# Minibinder variants against an acylphosphatase

The target is an acylphosphatase from Alphaproteobacteria.

Target sequence: MKSVHVIISGRVQGVWFRAWTQKKAMALGLTGWVKNRPDGKVEALFSGPTDQVETMLKNCQKGPPLARVDSIEQSPADAPESSEFSLLRPD

Starting binder sequence: SEDIKILEIILFMLKKAKSESEEDAEELHDVLKNLREIVKDKKKFVKRINSLIKIFESKPIDEFSKSDLRYQYGITIELVKEILKEMQ

Modelled complex:
């Protein structure tokens, strides 16, 4: 089991990144969340089996068809309280 | 061109979201900002897009009803069709 917090930079807003992320994460059996940041980045938490978290991170390197992912910052995180994968609103 | 391909994908995704009742105000707001960048050299479209963006900035995102969002998706779909017609 692994829980990772990520900050994704590039052209990642207005390209259906969050919806794509939710669908991919749910297909891999992951829990967590994804949201847009005010600075134009996408922020997410992925939690689940280590291999599936690593697969999700590889998927995020490409993103959906319209996305251009320039970088992904990763840091360790605590597991989420929910068993769902949520779309969160920006603050 | 690359812009035409991008606009065709946007059109497809807007239509898909509407047909599946998956309209989302935050997503449409972000899509409008991207459309504005794509057509930044065409002032009439930029003006129209800015008016649509103002609607989403006039109140909190969670205050948009389902019918409001369906209407705005429809307007945006027609706008993308008009942009494609002019660029082709």
């Amino acid at each position: 089991m692994k829980s990772v917090h990520v900050i994704i930079s590039g052209r990642v807003q207005g390209v259906w990144f969050r919806a794509w992320t939710q669908k991919k994460a749910m297909a891999l059996g992951l829990t967590g969340w994804v949201k847009n940041r005010p600075d134009g980045k996408v922020e997410a938490l992925f939690s689940g089996p280590t291999d599936q978290v690593e697969t999700m991170l590889k998927n995020c390197q490409k993103g959906p068809p319209l996305a251009r992912v320039d970088s992904i910052e990763q840091s360790p995180a605590d597991a989420p309280e929910s068993s769902e994968f949520s779309l969160l609103r920006p603050d | 061109s690359e812009d035409i391909k991008i606009l065709e994908i946007i059109l497809f995704m807007l239509k898909k979201a509407k047909s599946e009742s998956e309209e989302d105000a935050e997503e449409l707001h972000d899509v409008l900002k991207n459309l504005r960048e794509i057509v930044k050299d065409k002032k009439k479209f930029v003006k129209r897009i800015n008016s649509l963006i103002k609607i989403f900035e006039s109140k909190p995102i969670d205050e948009f009803s389902k019918s409001d969002l369906r209407y705005q998706y429809g307007i945006t779909i027609e706008l993308v069709k008009e942009i494609l017609k002019e660029m082709q």

All structures and binding outcomes here are computed predictions, not experimental measurements.

## Trial 1: D30H/N34E

Both mutations lie in binder helix 2, where D30 rests against target Q13 and hydrogen-bonds to target N36, and N34 hydrogen-bonds to the target backbone at Q13 and G14. From what the model says, D30H/N34E likely diminishes binding greatly. The variant has no reliable placement, perhaps because glutamate, unlike asparagine, cannot donate a side-chain hydrogen bond. The starting design is retained.

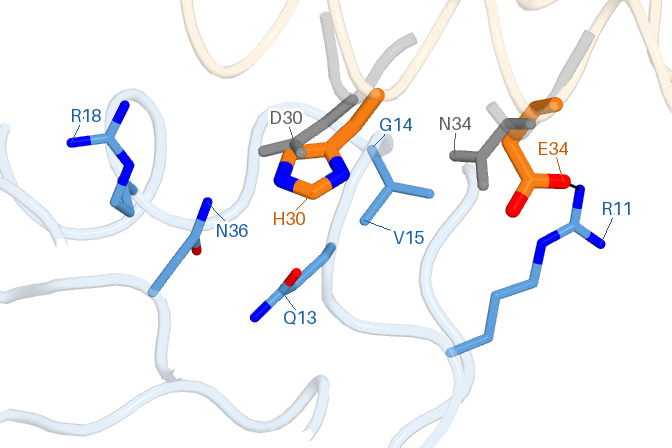
D30H/N34E near target Q13, G14 and N36, with old side chains gray, new ones orange and target residues blue. Dashes in these pictures mark polar contacts in a single prediction; the text follows the consensus of the predictions, so the two can differ.

## Trial 2: L14E/E27H

Binder L14, in helix 1, contacts target W16. Binder E27, in helix 2, lies against the same tryptophan, hydrogen-bonds to its backbone and forms a salt bridge with target R18. The L14E/E27H substitution is predicted to reduce affinity sharply and is dropped. The binder's position is uncertain, but placing charge beside the tryptophan ring and removing the arginine's acidic partner could both be costly.

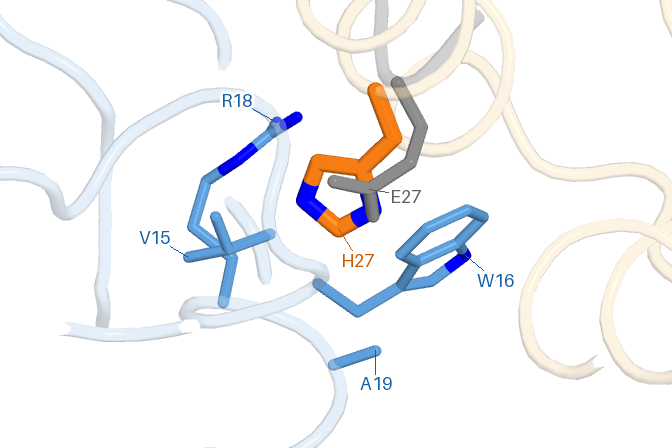
E27H, overlaid on the earlier design's pose, near target W16 and R18.

## Trial 3: I10F/I61F

Binder I10, in helix 1, only grazes target W16 and L66, and binder loop residue I61 makes no consistent contact. Model output for I10F/I61F shows greatly improved binding, making this the best design so far. Binder F10 packs against both target residues, although binder I6 slips from L66. F61 remains unengaged, so the likelier cause is the larger ring at position 10 filling space between two hydrophobic side chains, though neither mutation is tested alone.

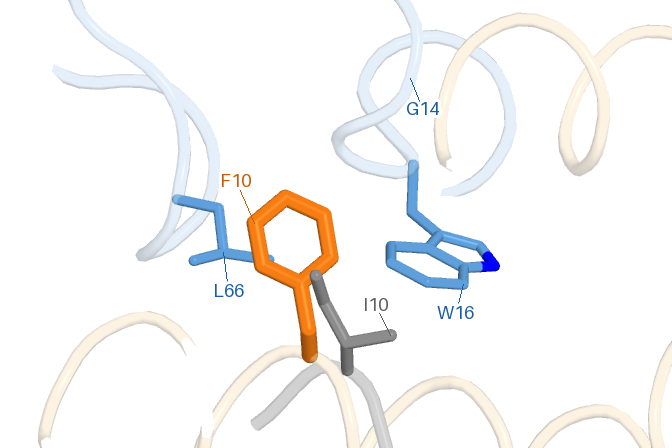
I10F beside target G14, W16 and L66.

## Trial 4: E27A/N34F

Binder E27 now hydrogen-bonds to the target backbone at G14, V15 and W16 and pairs with target R18, while binder N34 bonds to the same loop at Q13 and G14. According to the model, E27A/N34F likely weakens binding severely, and it is discarded. No dependable complex emerges, plausibly because neither new side chain can hydrogen-bond to that loop.

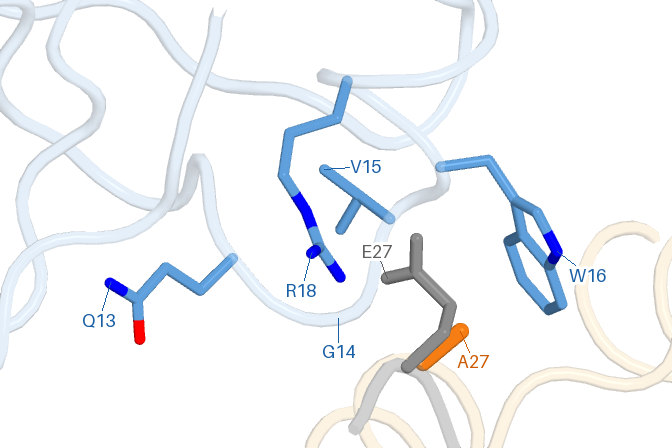
E27A, overlaid on the earlier design's pose, near target G14, V15, W16 and R18.

## Trial 5: I9L/F10L/L14F

Along binder helix 1, I9 touches target L66, L14 touches target W16, and F10 touches both. The I9L/F10L/L14F substitution is expected to lower affinity greatly and is not kept. Binder L9 reaches target P65 as well as L66, binder F14 stays on the tryptophan, and binder E22 gains a salt bridge to target K23. However, binder L10 no longer reaches L66, a loss that may outweigh these additions.

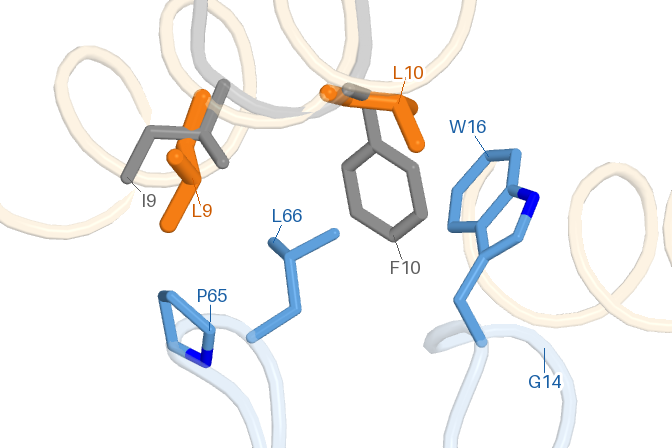
I9L/F10L near target W16, P65 and L66.

## Trial 6: I6E/I9E

In binder helix 1, I6 only brushes target L66, while I9 packs against it. Model output for I6E/I9E indicates improved binding, and both mutations are carried forward. Binder E6 forms a salt bridge with target R11, and binder E9 preserves the L66 contact, presumably through its methylene groups. The gain may come from adding a charge pair without giving up packing.

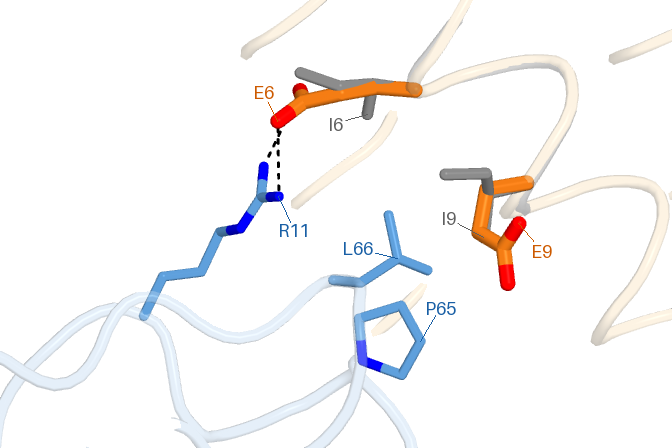
I6E/I9E near target R11, P65 and L66.

## Trial 7: M13E/V31M

Binder M13 (helix 1) and V31 (helix 2) both lie against target W16, and V31 also meets target G14. From what the model says, M13E/V31M likely causes a large loss of binding, so it is set aside. The new residues keep those contacts, and binder E13, A17 and E27 gain packing on target L66, W16 and G14, respectively. Binder F10, however, loses W16. Added charge or bulk may disturb the fit around the tryptophan.

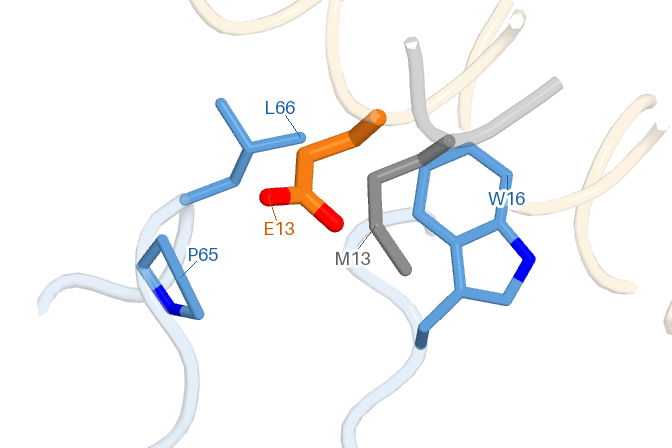
M13E beside target W16, P65 and L66.

## Trial 8: E9Y/D24Y/I38Q

Binder E9 contacts target L66. The binder's loop residue D24 skims target R18 and R89, and its helix 2 residue I38 skims target R11. The E9Y/D24Y/I38Q substitution strongly reduces predicted affinity and is rejected. With no trustworthy placement, contacts cannot explain the result, although trading two acids for bulky rings may suit this arginine-rich surface poorly.

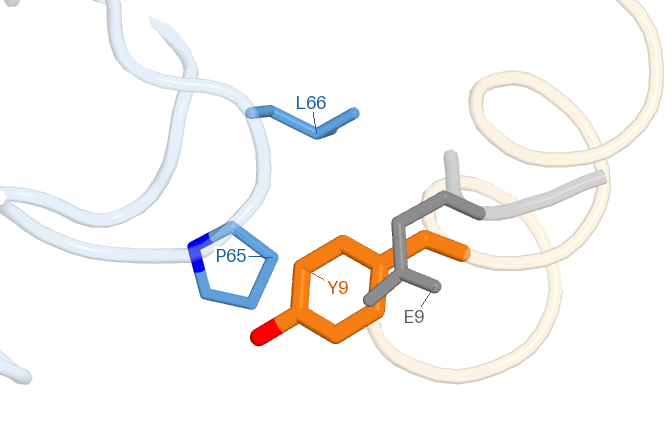
E9Y beside target P65 and L66.

## Trial 9: E6K/F10M/D30N

Binder E6 pairs with target R11, F10 spans target W16 and L66, and D30 contacts target Q13 and N36. Model output for E6K/F10M/D30N shows impaired binding, and the best design so far stands. Binder K6 touches L66 but puts positive charge near R11, M10 scarcely reaches the two hydrophobic residues, and N30 keeps Q13 while losing the hydrogen bond to N36. Repulsion and looser packing are plausible causes, but the effects cannot be separated.

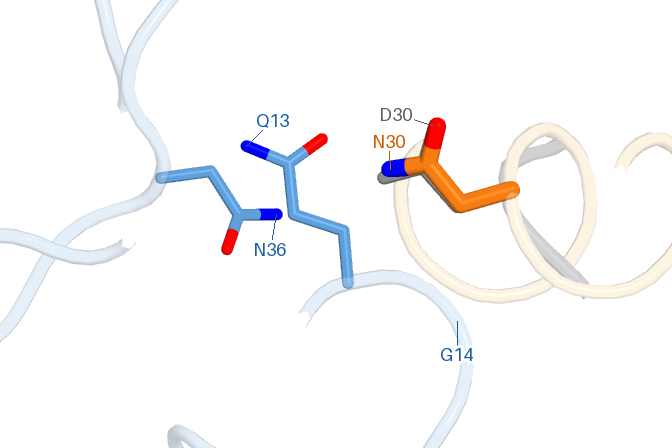
D30N near target Q13, G14 and N36.

## Trial 10: A17T/E22F/D30N

Binder A17, in helix 1, is in marginal contact with target W16, and binder loop residue E22 has no stable partner. Binder D30 rests on target Q13 and hydrogen-bonds to target N36. The model suggests that A17T/E22F/D30N likely enhances binding, and it becomes the best design so far. Binder T17 hydrogen-bonds to W16, N30 bonds to Q13 in place of N36, and binder E27 gains packing on target G14. F22 has no lasting contact, so the new polar interactions are the more likely source of the gain.

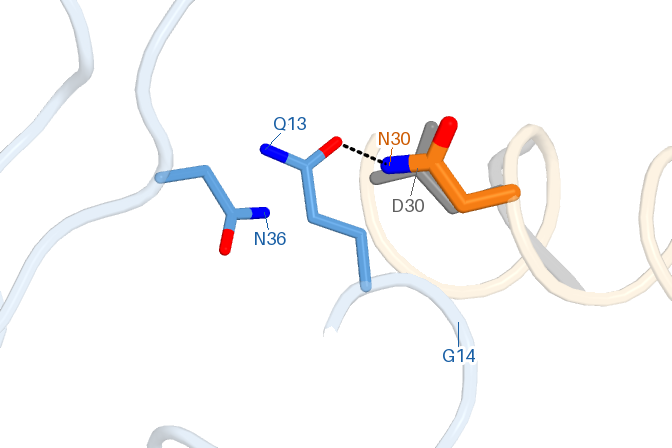
D30N with target Q13, G14 and N36.

## Trial 11: M13V/T17D

Both binder residues engage target W16, M13 by packing and T17 by a hydrogen bond. The M13V/T17D substitution is predicted to reduce affinity greatly and is dropped. V13 still touches the tryptophan, but D17 disengages. The lost hydrogen bond may contribute, as may valine's smaller surface.

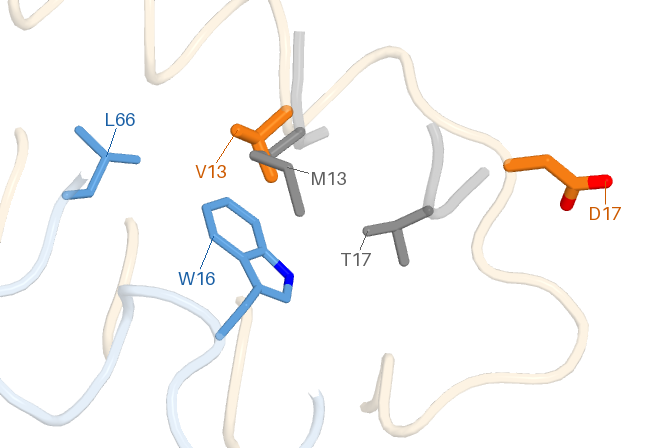
M13V/T17D near target W16 and L66.

## Trial 12: E9V/N30S

Binder E9 lies on target L66, and binder N30 packs and hydrogen-bonds with target Q13. Model output for E9V/N30S shows essentially unaltered binding, so it is not adopted. Both positions keep their packing. The Q13 hydrogen bond and binder E27's packing on target G14 disappear, while binder E6 gains a salt bridge to target R68. These changes may be minor or may offset one another.

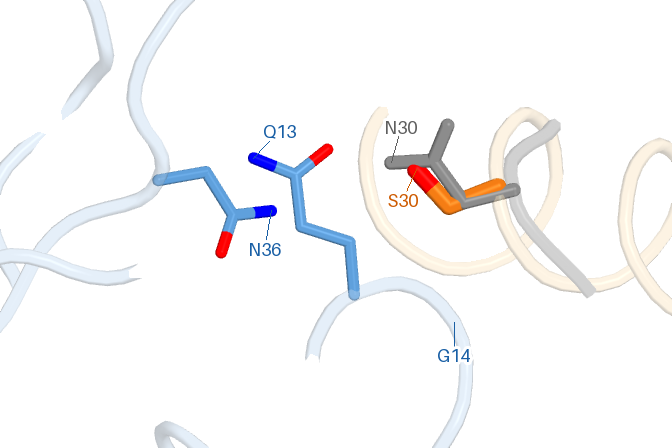
N30S near target Q13, G14 and N36.

## Trial 13: F10Y/I38V

Binder F10 sits against target W16 and L66, while binder I38 hardly reaches target R11. From what the model says, F10Y/I38V likely has little effect on binding, and the design is left unchanged. Y10 retains both contacts and V38 makes no steady one. Binder E27's packing on target G14 and binder N30's bond to target Q13 lapse. Tyrosine's ring appears able to stand in for phenylalanine's.

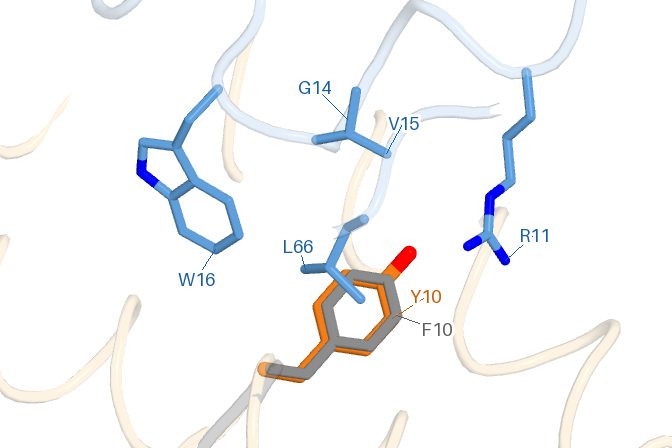
F10Y near target G14, W16 and L66.

## Trial 14: F10Y/S65T

Binder F10, which contacts target W16 and L66, is now mutated alongside S65, a binder loop residue with no regular target contact. The F10Y/S65T substitution is roughly neutral for predicted affinity and is not carried forward. Y10 keeps the packing and adds a hydrogen bond to the target backbone at G14, but the same two contacts lapse as in trial 13. The hydroxyl seems to offer no net advantage.

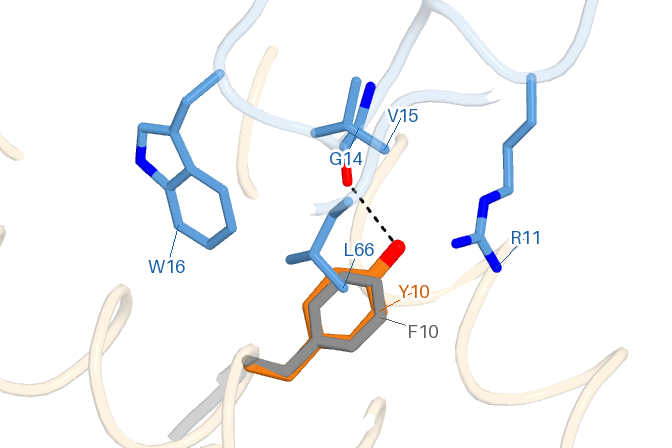
F10Y with target G14, V15, W16 and L66.

## Trial 15: E9I/F56L

Binder E9 touches target L66, whereas F56, in binder helix 3, has no persistent target contact. Model output for E9I/F56L indicates about the same binding, and neither mutation is kept. I9 contacts target P65 and L66, and L56 stays unengaged. Binder E6 again pairs with target R68, and binder E27 loses its packing on target G14. Since this restores the original isoleucine, it suggests that trial 6 owes more to I6E than to I9E.

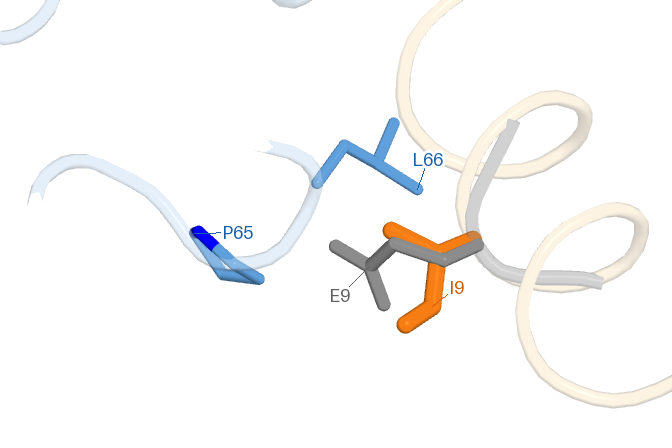
E9I beside target P65 and L66.

## Trial 16: F10L/E27R/N34L

Binder F10 covers target W16 and L66. Binder E27 and N34 hydrogen-bond along the target backbone from Q13 to W16, with E27 also pairing with target R18 and N34 resting on target R11. By the model's account, F10L/E27R/N34L likely diminishes binding greatly, and it is discarded. All three new residues still pack against the target, and binder F22 reaches target R89. However, the backbone hydrogen bonds vanish, and R18 loses its salt bridges to binder positions 27 and 24. Packing apparently cannot replace this polar network.

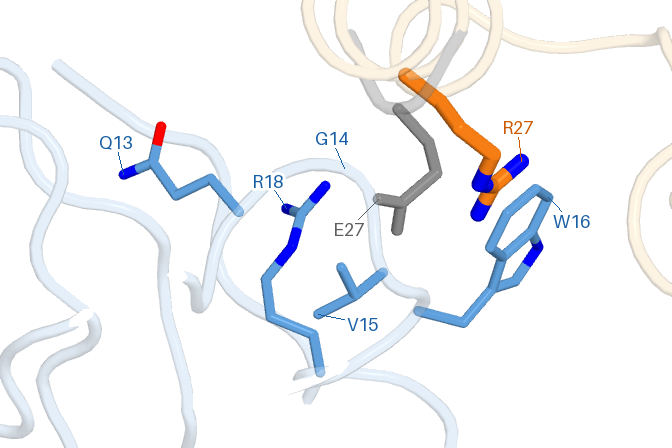
E27R near target G14, V15, W16 and R18.

## Trial 17: M13I/V31H/N34D

Binder M13 and V31 flank target W16, with V31 also on target G14. Binder N34 touches target R11 and bonds to the target backbone at Q13 and G14. The M13I/V31H/N34D substitution sharply reduces computed affinity and is rejected. No reliable arrangement is found. Histidine may crowd the target loop, and aspartate lacks asparagine's hydrogen-bond donor.

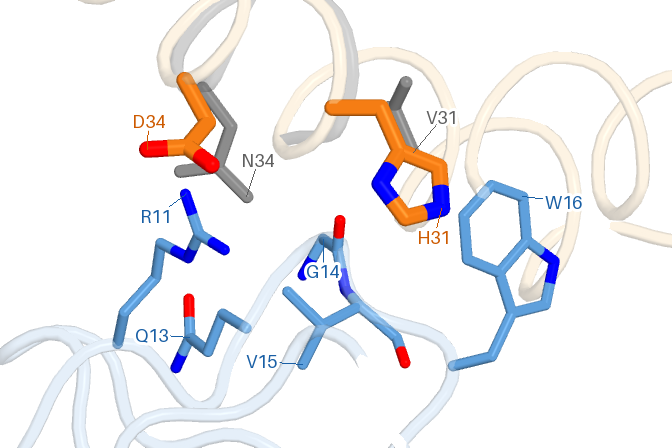
V31H/N34D, overlaid on the earlier design's pose, near target R11, Q13, G14 and W16.

## The combined design: I6E/I9E/I10F/A17T/E22F/D30N/I61F

The best design overall is that of trial 10, which also carries the mutations of trials 3 and 6. It is predicted to bind far better than the starting design, with a confidently modelled interface.

Final binder sequence: SEDIKELEEFLFMLKKTKSESFEDAEELHNVLKNLREIVKDKKKFVKRINSLIKIFESKPFDEFSKSDLRYQYGITIELVKEILKEMQ

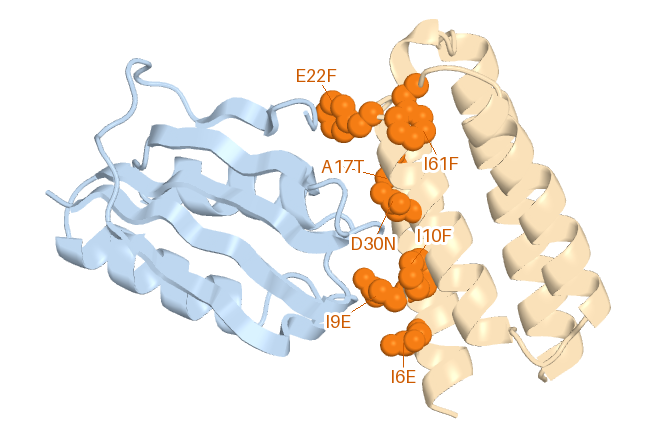
The final complex, with the target pale blue, the binder pale orange and side chains that differ from the start as orange spheres.

## What the predictions favor

The predictions favor a binder that surrounds target W16 and hydrogen-bonds to the backbone of its loop. On binder helix 1, this means phenylalanine or tyrosine at position 10 to span target W16 and L66, hydrophobic M13 and L14 against the tryptophan, and threonine at 17 to hydrogen-bond to it. An acid at binder position 6 complements target R11.

On binder helix 2, E27 and N34 supply the backbone hydrogen bonds, and compact V31 fits against target G14 and W16. Binder E26, E27 and loop residue D24 pair with target R18. There is more latitude at binder position 9 (glutamate, valine or isoleucine) and position 30 (asparagine or serine).

Every variant that replaces binder M13, L14, E27, V31 or N34 is predicted to bind far worse, although each carries several mutations, so individual blame is an inference. With the same caveat, the predictions favor avoiding a positive charge at binder position 6, a non-aromatic residue at 10, and acids at 13, 14 or 17 beside the target's tryptophan.